The target is a Lar family restriction alleviation protein from Eubacteriales.

Target sequence: MSTAKELIEAFAKRQHEWHYPCPRCGRDVMDEEPARNAMSRRVNVQVCDDCGTLEAFEDMPGGFQAPLEVWAIMKYPPRWGMPLQLAFVGRDSWSRPVYECGGKYYVDTDPRADRAPSICTKQDNEFDGEPCDPLPPEVEVEFIPCRDTW

Starting minibinder sequence: SEYDPEKYRVVFLTILDFLLDNPQFRTPEKFQELLQRVVQTAKERGIDVNDPDAILEVVKEVAEELSQ

Predicted starting complex, target first:
């Protein structure tokens, strides 16, 4: 019996626990750094920058707002607790293992086998970019095919 | 204005979804031009403005014309 608004607000409370797709369009284009995403004009949730632009067009004279019921998250709800699936793509110029998920590069900055991984995004999403935004500690990861270590 | 927002809501929303894959039209000027041309073309061809598949075909044709 939850309204679309209530369901999206529940998602918003957990939105930063993981790398989830944009709730409006469903594309895997959300920035891991929250400040780089847009805030929806309809409900208190982040959307991708493109969807922020589309909501501005909806607000122009003669426009229509897409109902919340047709947002992608209503068709494809998130699977809570699913680990971030990091596919190994090589080692950067400093021999750190680099992974990809949803078009984003991630790097393990402490790849020693007896140490927990220390996963960050790559600056400007460049393969040799500097590590920047660390994953929150509650985000679980799955390494594919396996964790690359020194 | 001949543009009735309620009558053309499907057209508006179809173009909006089209913009997700076509960033070259994501300005107010380009969006307004696309909307105007699609509405006019649908009227000329007698296309059902509530049929999103038919409207999307018109959107693609007009977008191609505007990309010259």
């Amino acid at each position: 019996m939850s309204t679309a608004k209530e369901l999206i607000e529940a998602f918003a409370k957990r939105q930063h626990e993981w790398h989830y797709p944009c709730p409006r369009c469903g594309r895997d284009v959300m920035d891991e750094e929250p400040a780089r995403n847009a805030m929806s004009r309809r409900v208190n949730v982040q959307v991708c920058d493109d969807c922020g632009t589309l909501e501005a067009f909806e607000d122009m004279p003669g426009g229509f707002q897409a109902p919340l019921e047709v947002w992608a998250i209503m068709k494809y709800p998130p699977r809570w607790g699913m680990p971030l699936q990091l596919a190994f793509v090589g080692r950067d110029s400093w021999s750190r293992p680099v992974y990809e998920c949803g078009g984003k590069y991630y790097v393990d900055t402490d790849p020693r086998a007896d140490r927990a991984p220390s996963i960050c995004t790559k600056q400007d999403n460049e393969f040799d970019g500097e590590p920047c935004d660390p994953l929150p500690p509650e985000v679980e990861v799955e390494f594919i095919p396996c964790r690359d270590t020194w | 204005s001949e543009y009735d927002p309620e009558k053309y809501r499907v057209v508006f929303l179809t173009i909006l979804d089209f913009l997700l894959d076509n960033p070259q039209f994501r300005t107010p000027e380009k969006f307004q031009e696309l909307l105007q041309r699609v509405v006019q073309t649908a009227k000329e061809r007698g296309i059902d403005v509530n049929d999103p598949d038919a409207i999307l075909e018109v959107v693609k044709e007009v977008a191609e014309e505007l990309s010259q």

Nothing here comes from a binding experiment: every structure and every outcome is a computed prediction.

How would the binder mutation L16K change the interaction with the target?

Prediction: It would weaken it greatly. L16, on the binder's first helix, rests against the target's L54, F57 and E58. With lysine there, no reliable bound structure emerges, probably because a charge is costly to bury against leucine and phenylalanine. The starting design remains the incumbent, the best design so far, on which each step builds.

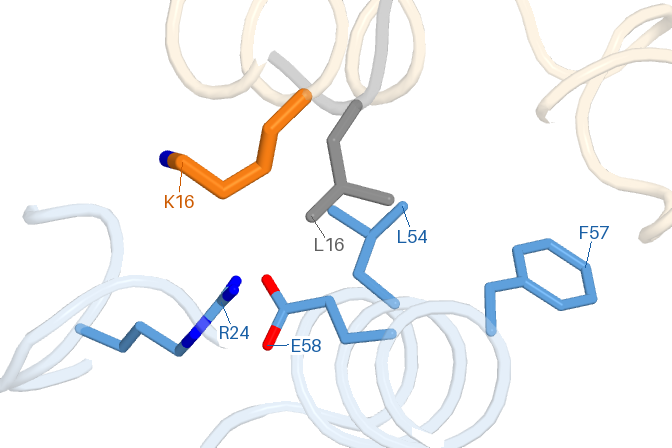
L16K beside target residues L54, F57 and E58, with the old side chain in gray, the new one in orange and the target's residues in blue. Each close-up shows one of several predicted models, with close polar atoms joined by dashes; the text goes by what most predictions agree on, which may be fewer bonds.

Does L16G sacrifice binding strength?

Prediction: Yes, strength is lost. Glycine removes the side chain that met the target's L54, F57 and E58, and the binder's placement again becomes uncertain. Since no charge is added, leucine's nonpolar bulk, or its support for the helix, seems to matter in itself. L16 stays.

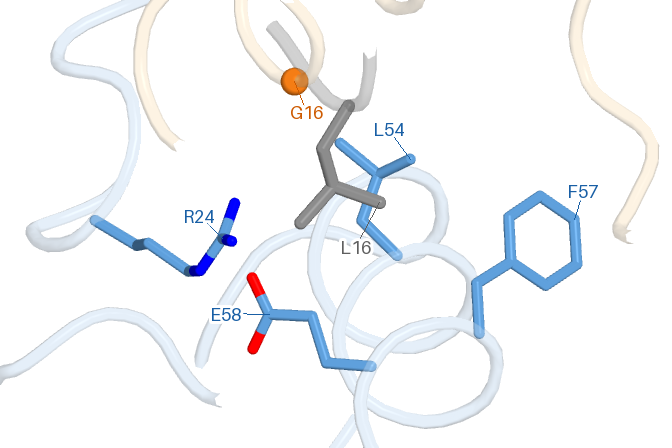
L16G with target residues L54, F57 and E58.

Is binding enhanced by F12Q together with R26V?

Prediction: No, it is much diminished. F12, in helix 1, lies against the target's E58, G63 and F64, while R26, in a binder loop, forms a salt bridge with the target's D50. The pair removes both an aromatic ring and a charge, and yields no convincing complex. Either loss could be responsible, and neither mutation is kept.

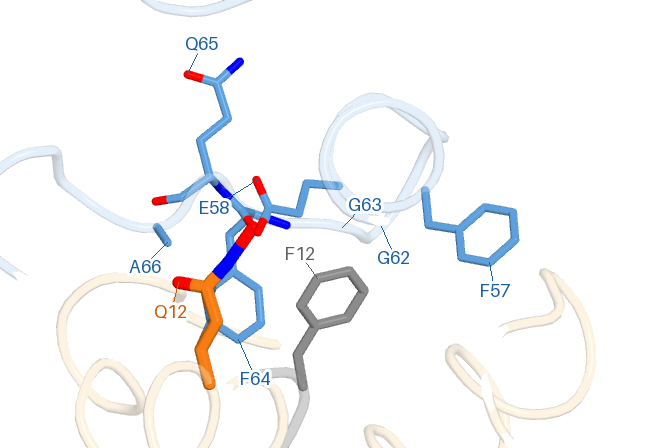
F12Q among target residues E58, G63 and F64.

Suppose L20D and R26D were present. Would this be a poorer binder?

Prediction: Yes, a far poorer one. L20, in helix 1, touches the target's C25 and L54, a nonpolar setting ill suited to aspartate. R26D puts a negative charge where arginine paired with the target's negative D50. Both plausibly contribute to the lack of a dependable binding mode, and the incumbent stands.

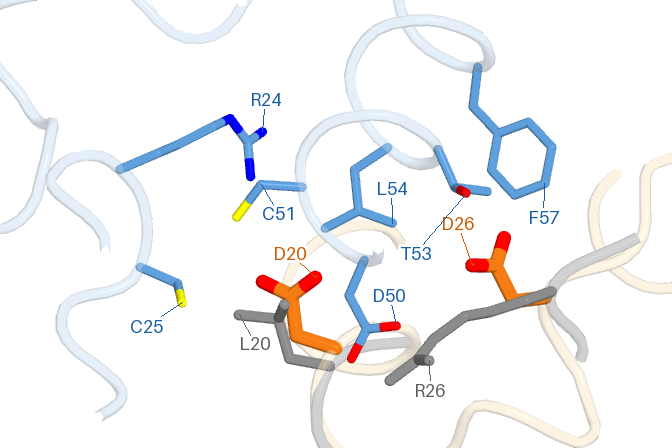
L20D and R26D laid onto the earlier design's pose, near target residues C25, D50 and L54.

Does the variant with Y8R and T27V bind more tightly or more loosely than the incumbent?

Prediction: More tightly. Y8, in helix 1, had no lasting contact with the target, whereas R8 lies against the target's F64. Binder loop position 27 only grazes the target's F57, before and after. Meanwhile the binder's Y3 and P5 let go of the target's G62, giving up Y3's hydrogen bond to its backbone.

Arginine can sit favorably on an aromatic ring, which may explain the gain, though T27V cannot be ruled out. Both mutations enter the new incumbent.

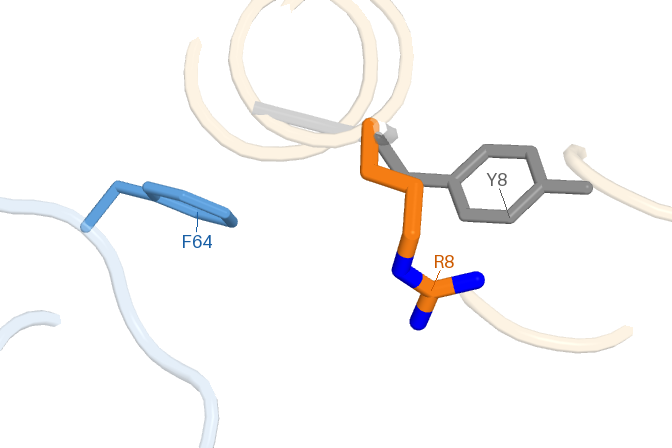
Y8R next to the target's F64.

What do F12Y and L19A do to affinity?

Prediction: They reduce it sharply. Tyrosine adds a hydroxyl to the ring that meets the target's E58, G63 and F64. Alanine cuts back a helix 1 side chain that covered the target's L54 and F57. No clear docking arrangement survives, perhaps because of a crowded hydroxyl, a gap in the packing, or both. The pair is dropped.

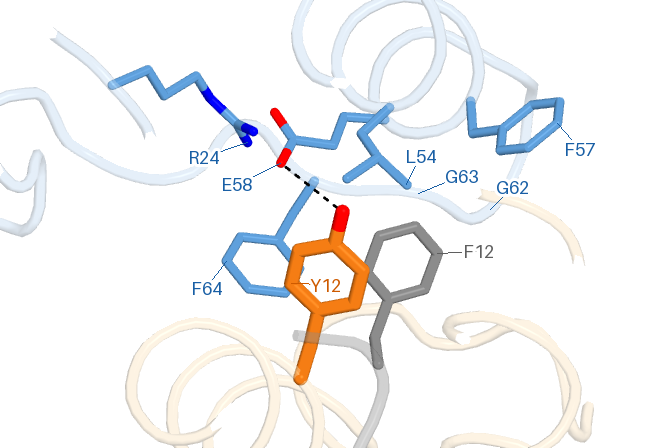
F12Y with target residues F57, E58, G63 and F64.

How would L19G and L20R change the interaction?

Prediction: They would weaken it greatly. In the incumbent, L19 meets the target's L54 and F57, and L20 meets its R27 and L54. The variant sits differently on the target: G19 has no persistent partner, and R20 hydrogen bonds to the backbone of the target's G62. That bond apparently cannot repay the lost leucine packing, so both leucines stay.

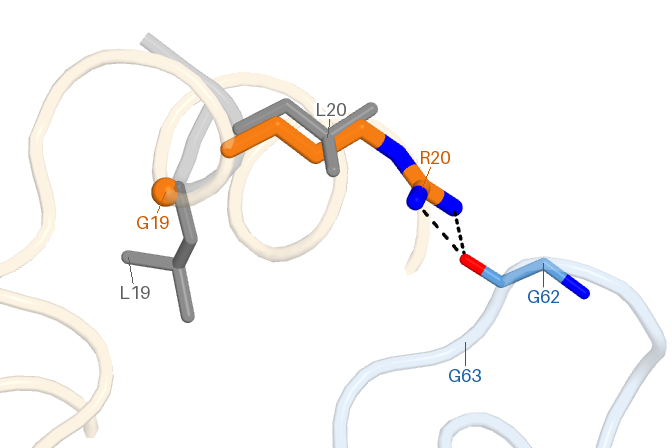
L19G and L20R near target residues G62 and G63, with the old binder laid onto the new pose.

Does combining R8Y with P28L cost binding strength?

Prediction: Yes, a great deal. R8Y undoes the arginine that reaches the target's F64, and P28L replaces a helix 2 proline resting on the target's M60. The complex becomes uncertain. The starting design docked with Y8, so suspicion leans toward losing the proline, which may shape the helix's start, but this step cannot separate them. Neither is kept.

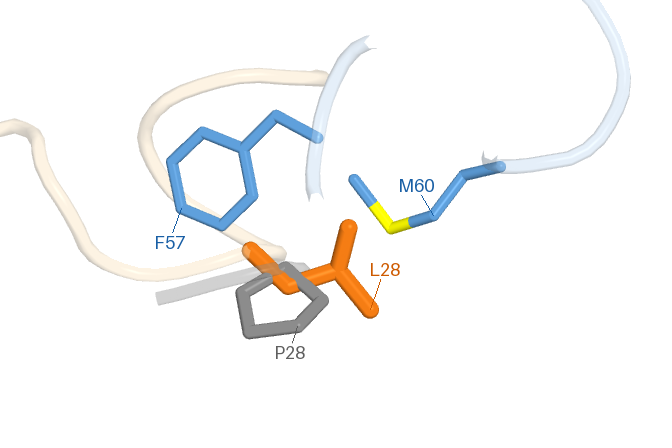
P28L beside target residues F57 and M60.

Is binding enhanced by L20N and Q32L?

Prediction: No, it falls steeply. Asparagine puts a short polar group where L20 met the target's R27 and L54, while Q32, in helix 2, only brushed the target's M60. The variant has no trustworthy placement. Losing L20 looks the likelier cause, given its closer contact, and the incumbent holds.

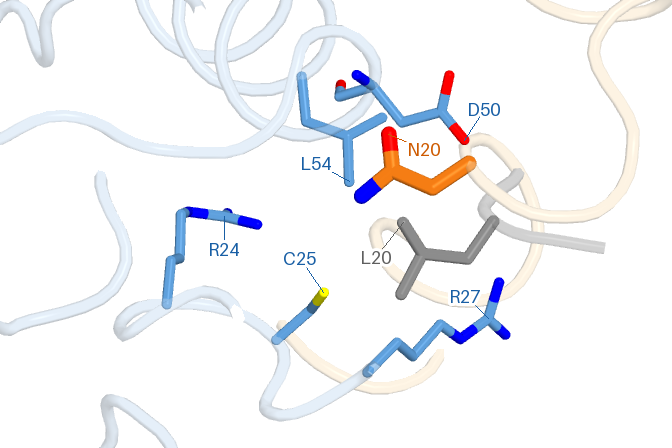
L20N laid onto the earlier design's pose, with target residues C25, R27 and L54.

Suppose the binder carried F12L and F25I. Would it bind less well?

Prediction: Yes, far less well. Two aromatic rings go: F12 from against the target's E58, G63 and F64, and F25, in the binder's loop, from a glancing contact with the target's F57. Both replacements are hydrophobic, yet no credible complex forms, suggesting that shape matters at one site or both. Both rings stay.

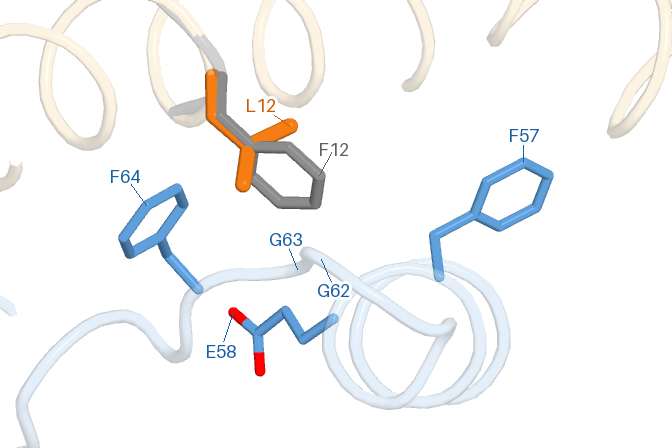
F12L laid onto the earlier design's pose, among target residues E58, G63 and F64.

Does F25V alone make binding tighter or looser?

Prediction: Much looser. The binder's F25 hardly reaches the target's F57, so direct contact does not explain why valine leaves the binding mode unresolved. The large ring may support the binder's own loop in a way that smaller, branched side chains cannot. The mutation is discarded.

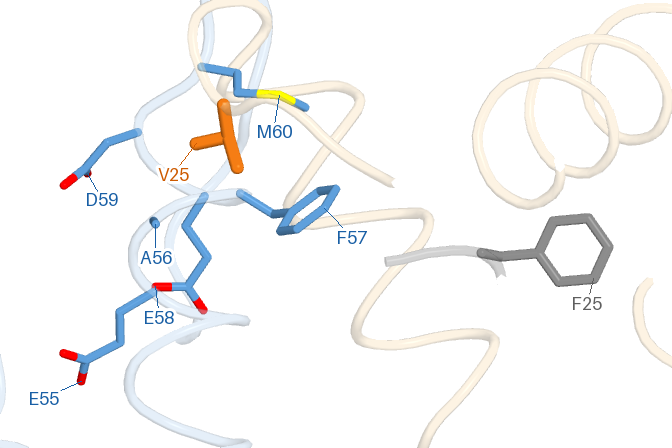
F25V laid onto the earlier design's pose, near target residues F57, E58 and M60.

What happens to affinity with F12L and L16H?

Prediction: It drops a long way. These positions lie a turn apart on helix 1 and together cover the target's L54, F57, E58, G63 and F64. One loses its flat ring, the other becomes more polar, and the binder finds no definite seat. The central packing is probably disrupted, and the incumbent is unchanged.

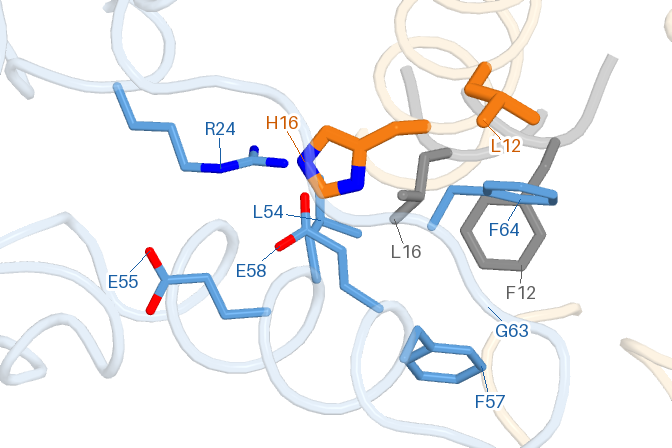
F12L and L16H laid onto the earlier design's pose, with target residues L54, F57, E58 and F64.

How would F31S and Q32I affect the interaction?

Prediction: They would weaken it severely. From helix 2, F31 presses on the target's F57 and M60, while Q32 just skims that methionine. The variant cannot be placed reliably. Small, polar serine seems a poor substitute for the ring, although the isoleucine may also contribute. Neither is carried forward.

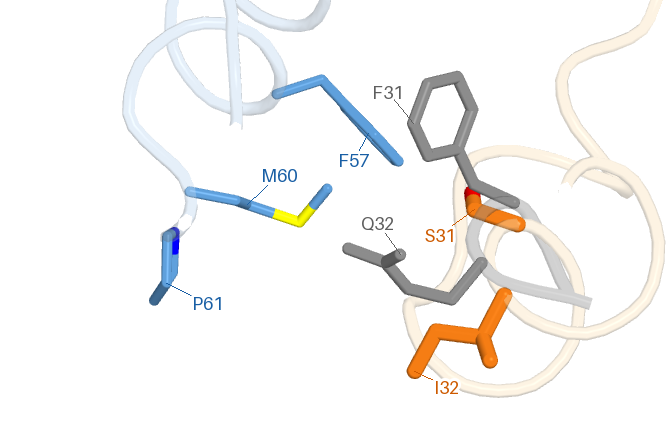
F31S and Q32I laid onto the earlier design's pose, beside target residues F57, M60 and P61.

Do L20K and R26H sacrifice binding strength?

Prediction: Yes, heavily. Lysine brings a positive charge to where L20 met the target's L54 and positive R27. Histidine, shorter and mostly neutral, is unlikely to keep R26's salt bridge to the target's D50, and may lose its contact with the target's F57. Either could explain the absence of a well-defined complex, and both are dropped.

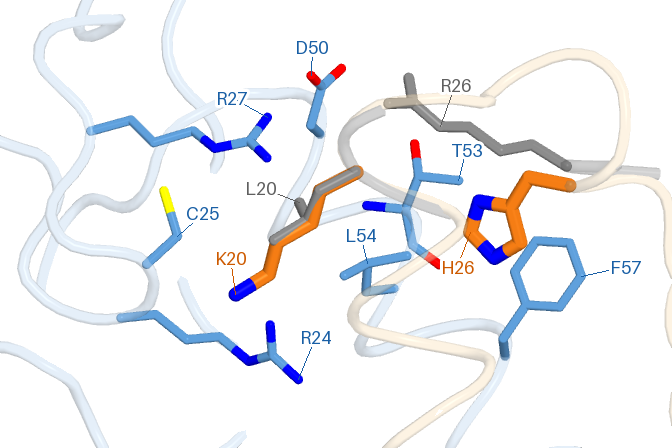
L20K and R26H laid onto the earlier design's pose, with target residues R27, D50, L54 and F57.

Is binding enhanced by L19I?

Prediction: No, it is greatly diminished. Isoleucine touches the target's L54 and F57 just as leucine did. Nearby, the target's D50 gains packing from the binder's L20 and loses it from R26. These shifts do not readily explain so large a loss, though isoleucine's branch near the backbone may fit this helix position poorly. The incumbent stays.

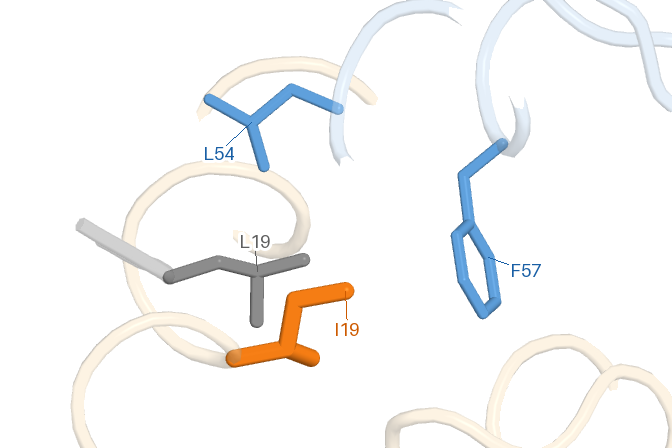
L19I against target residues L54 and F57.

Suppose P5E were present. Would the design become a poorer binder?

Prediction: No, a better one. P5, early in helix 1, only grazes the target's F64, whereas E5 settles against it. The binder's L19 also loses contact with the target's F57. No salt bridge appears, so the gain may come from glutamate's longer reach or from freeing the backbone of proline's constraint. P5E joins the incumbent.

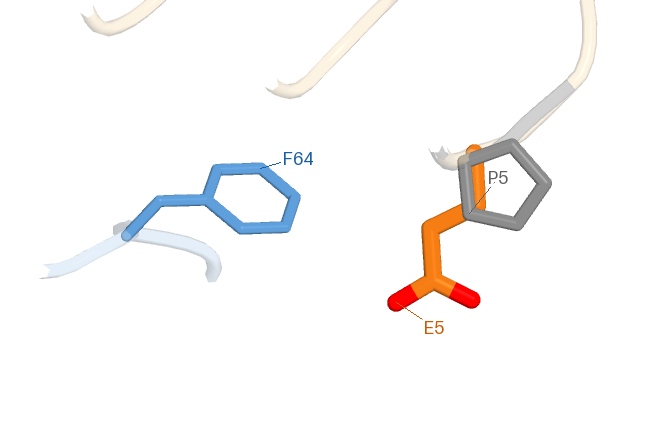
P5E next to the target's F64.

With L19M and R26M, does the binder hold on more tightly or more loosely than the incumbent?

Prediction: More tightly. M19 reaches the target's F57 as well as L54, and the binder's L16 also regains F57. M26 still leans on the target's D50, giving up the salt bridge but removing a positive charge close to the target's R27. The binder's L20 and F31 lose contact with the target's C25 and M60, respectively.

Flexible, unbranched methionine may fit position 19 where isoleucine does not, and relief of charge repulsion may help at 26. Their shares cannot be separated, and both are carried forward.

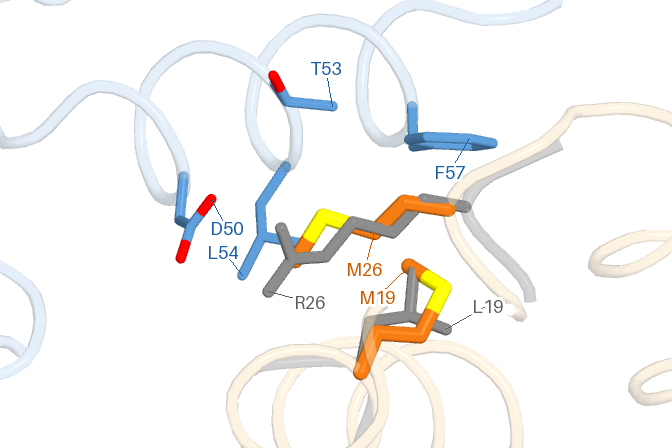
L19M and R26M with target residues D50, T53, L54 and F57.

What do M26L and P28F do to affinity?

Prediction: They reduce it. L26 extends beyond the target's D50 to T53, L54 and F57, and F28 lies against the target's F57 and M60, where proline only brushed F57. The binder's L20 trades the target's R27 for D50, and F31 regains the target's M60, but M19 loses the target's L54. The added contacts may come at the expense of better-fitting ones, or of the proline's structural role. Neither mutation is kept.

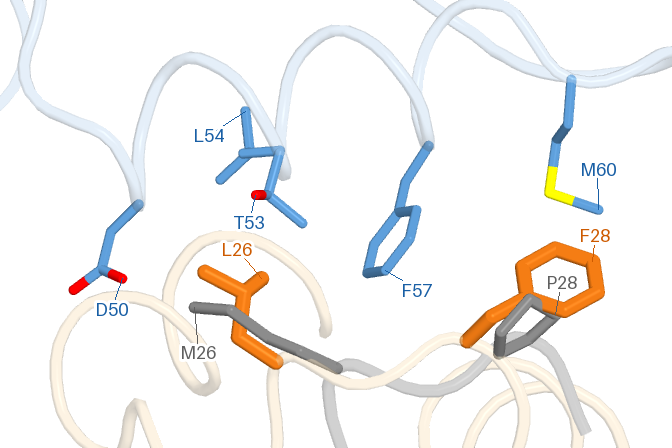
M26L and P28F with target residues D50, T53, L54, F57 and M60.

The best design overall carries P5E, Y8R, L19M, R26M and T27V. It is predicted to bind far better than the start, with a confidently modelled interface.

Final sequence: SEYDEEKRRVVFLTILDFMLDNPQFMVPEKFQELLQRVVQTAKERGIDVNDPDAILEVVKEVAEELSQ

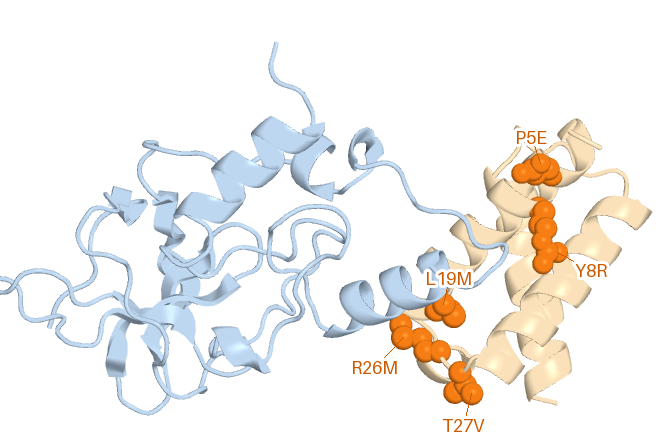
The whole final complex, with the target in pale blue, the binder in pale orange and the side chains that differ from the start as orange spheres.

Against this target, the predictions favor a hydrophobic stripe along the binder's first helix. F12 supplies an aromatic ring for the target's E58, G63 and F64, and L13 meets its F64 and A66. L16 and M19 cover the target's L54 and F57, while L20 touches its L54 and R27 and makes a backbone hydrogen bond to that arginine.

Around this stripe, the favored design gathers the long side chains of E5, R8 and R9 at the target's F64, and sets F31 against its F57. It keeps F25 and P28, perhaps for the binder's own shape. An uncharged M26 serves beside the target's D50, so the salt bridge is dispensable, at least alongside M19.

The predictions disfavor lysine or glycine at binder position 16, isoleucine at 19 and valine at 25. Every variant that replaces F12, L20, P28 or F31 also fares worse, although those changes always come in pairs. Above all, they favor keeping the stripe nonpolar and closely fitted, since neither a similar side chain nor extra contacts guarantee better predicted binding.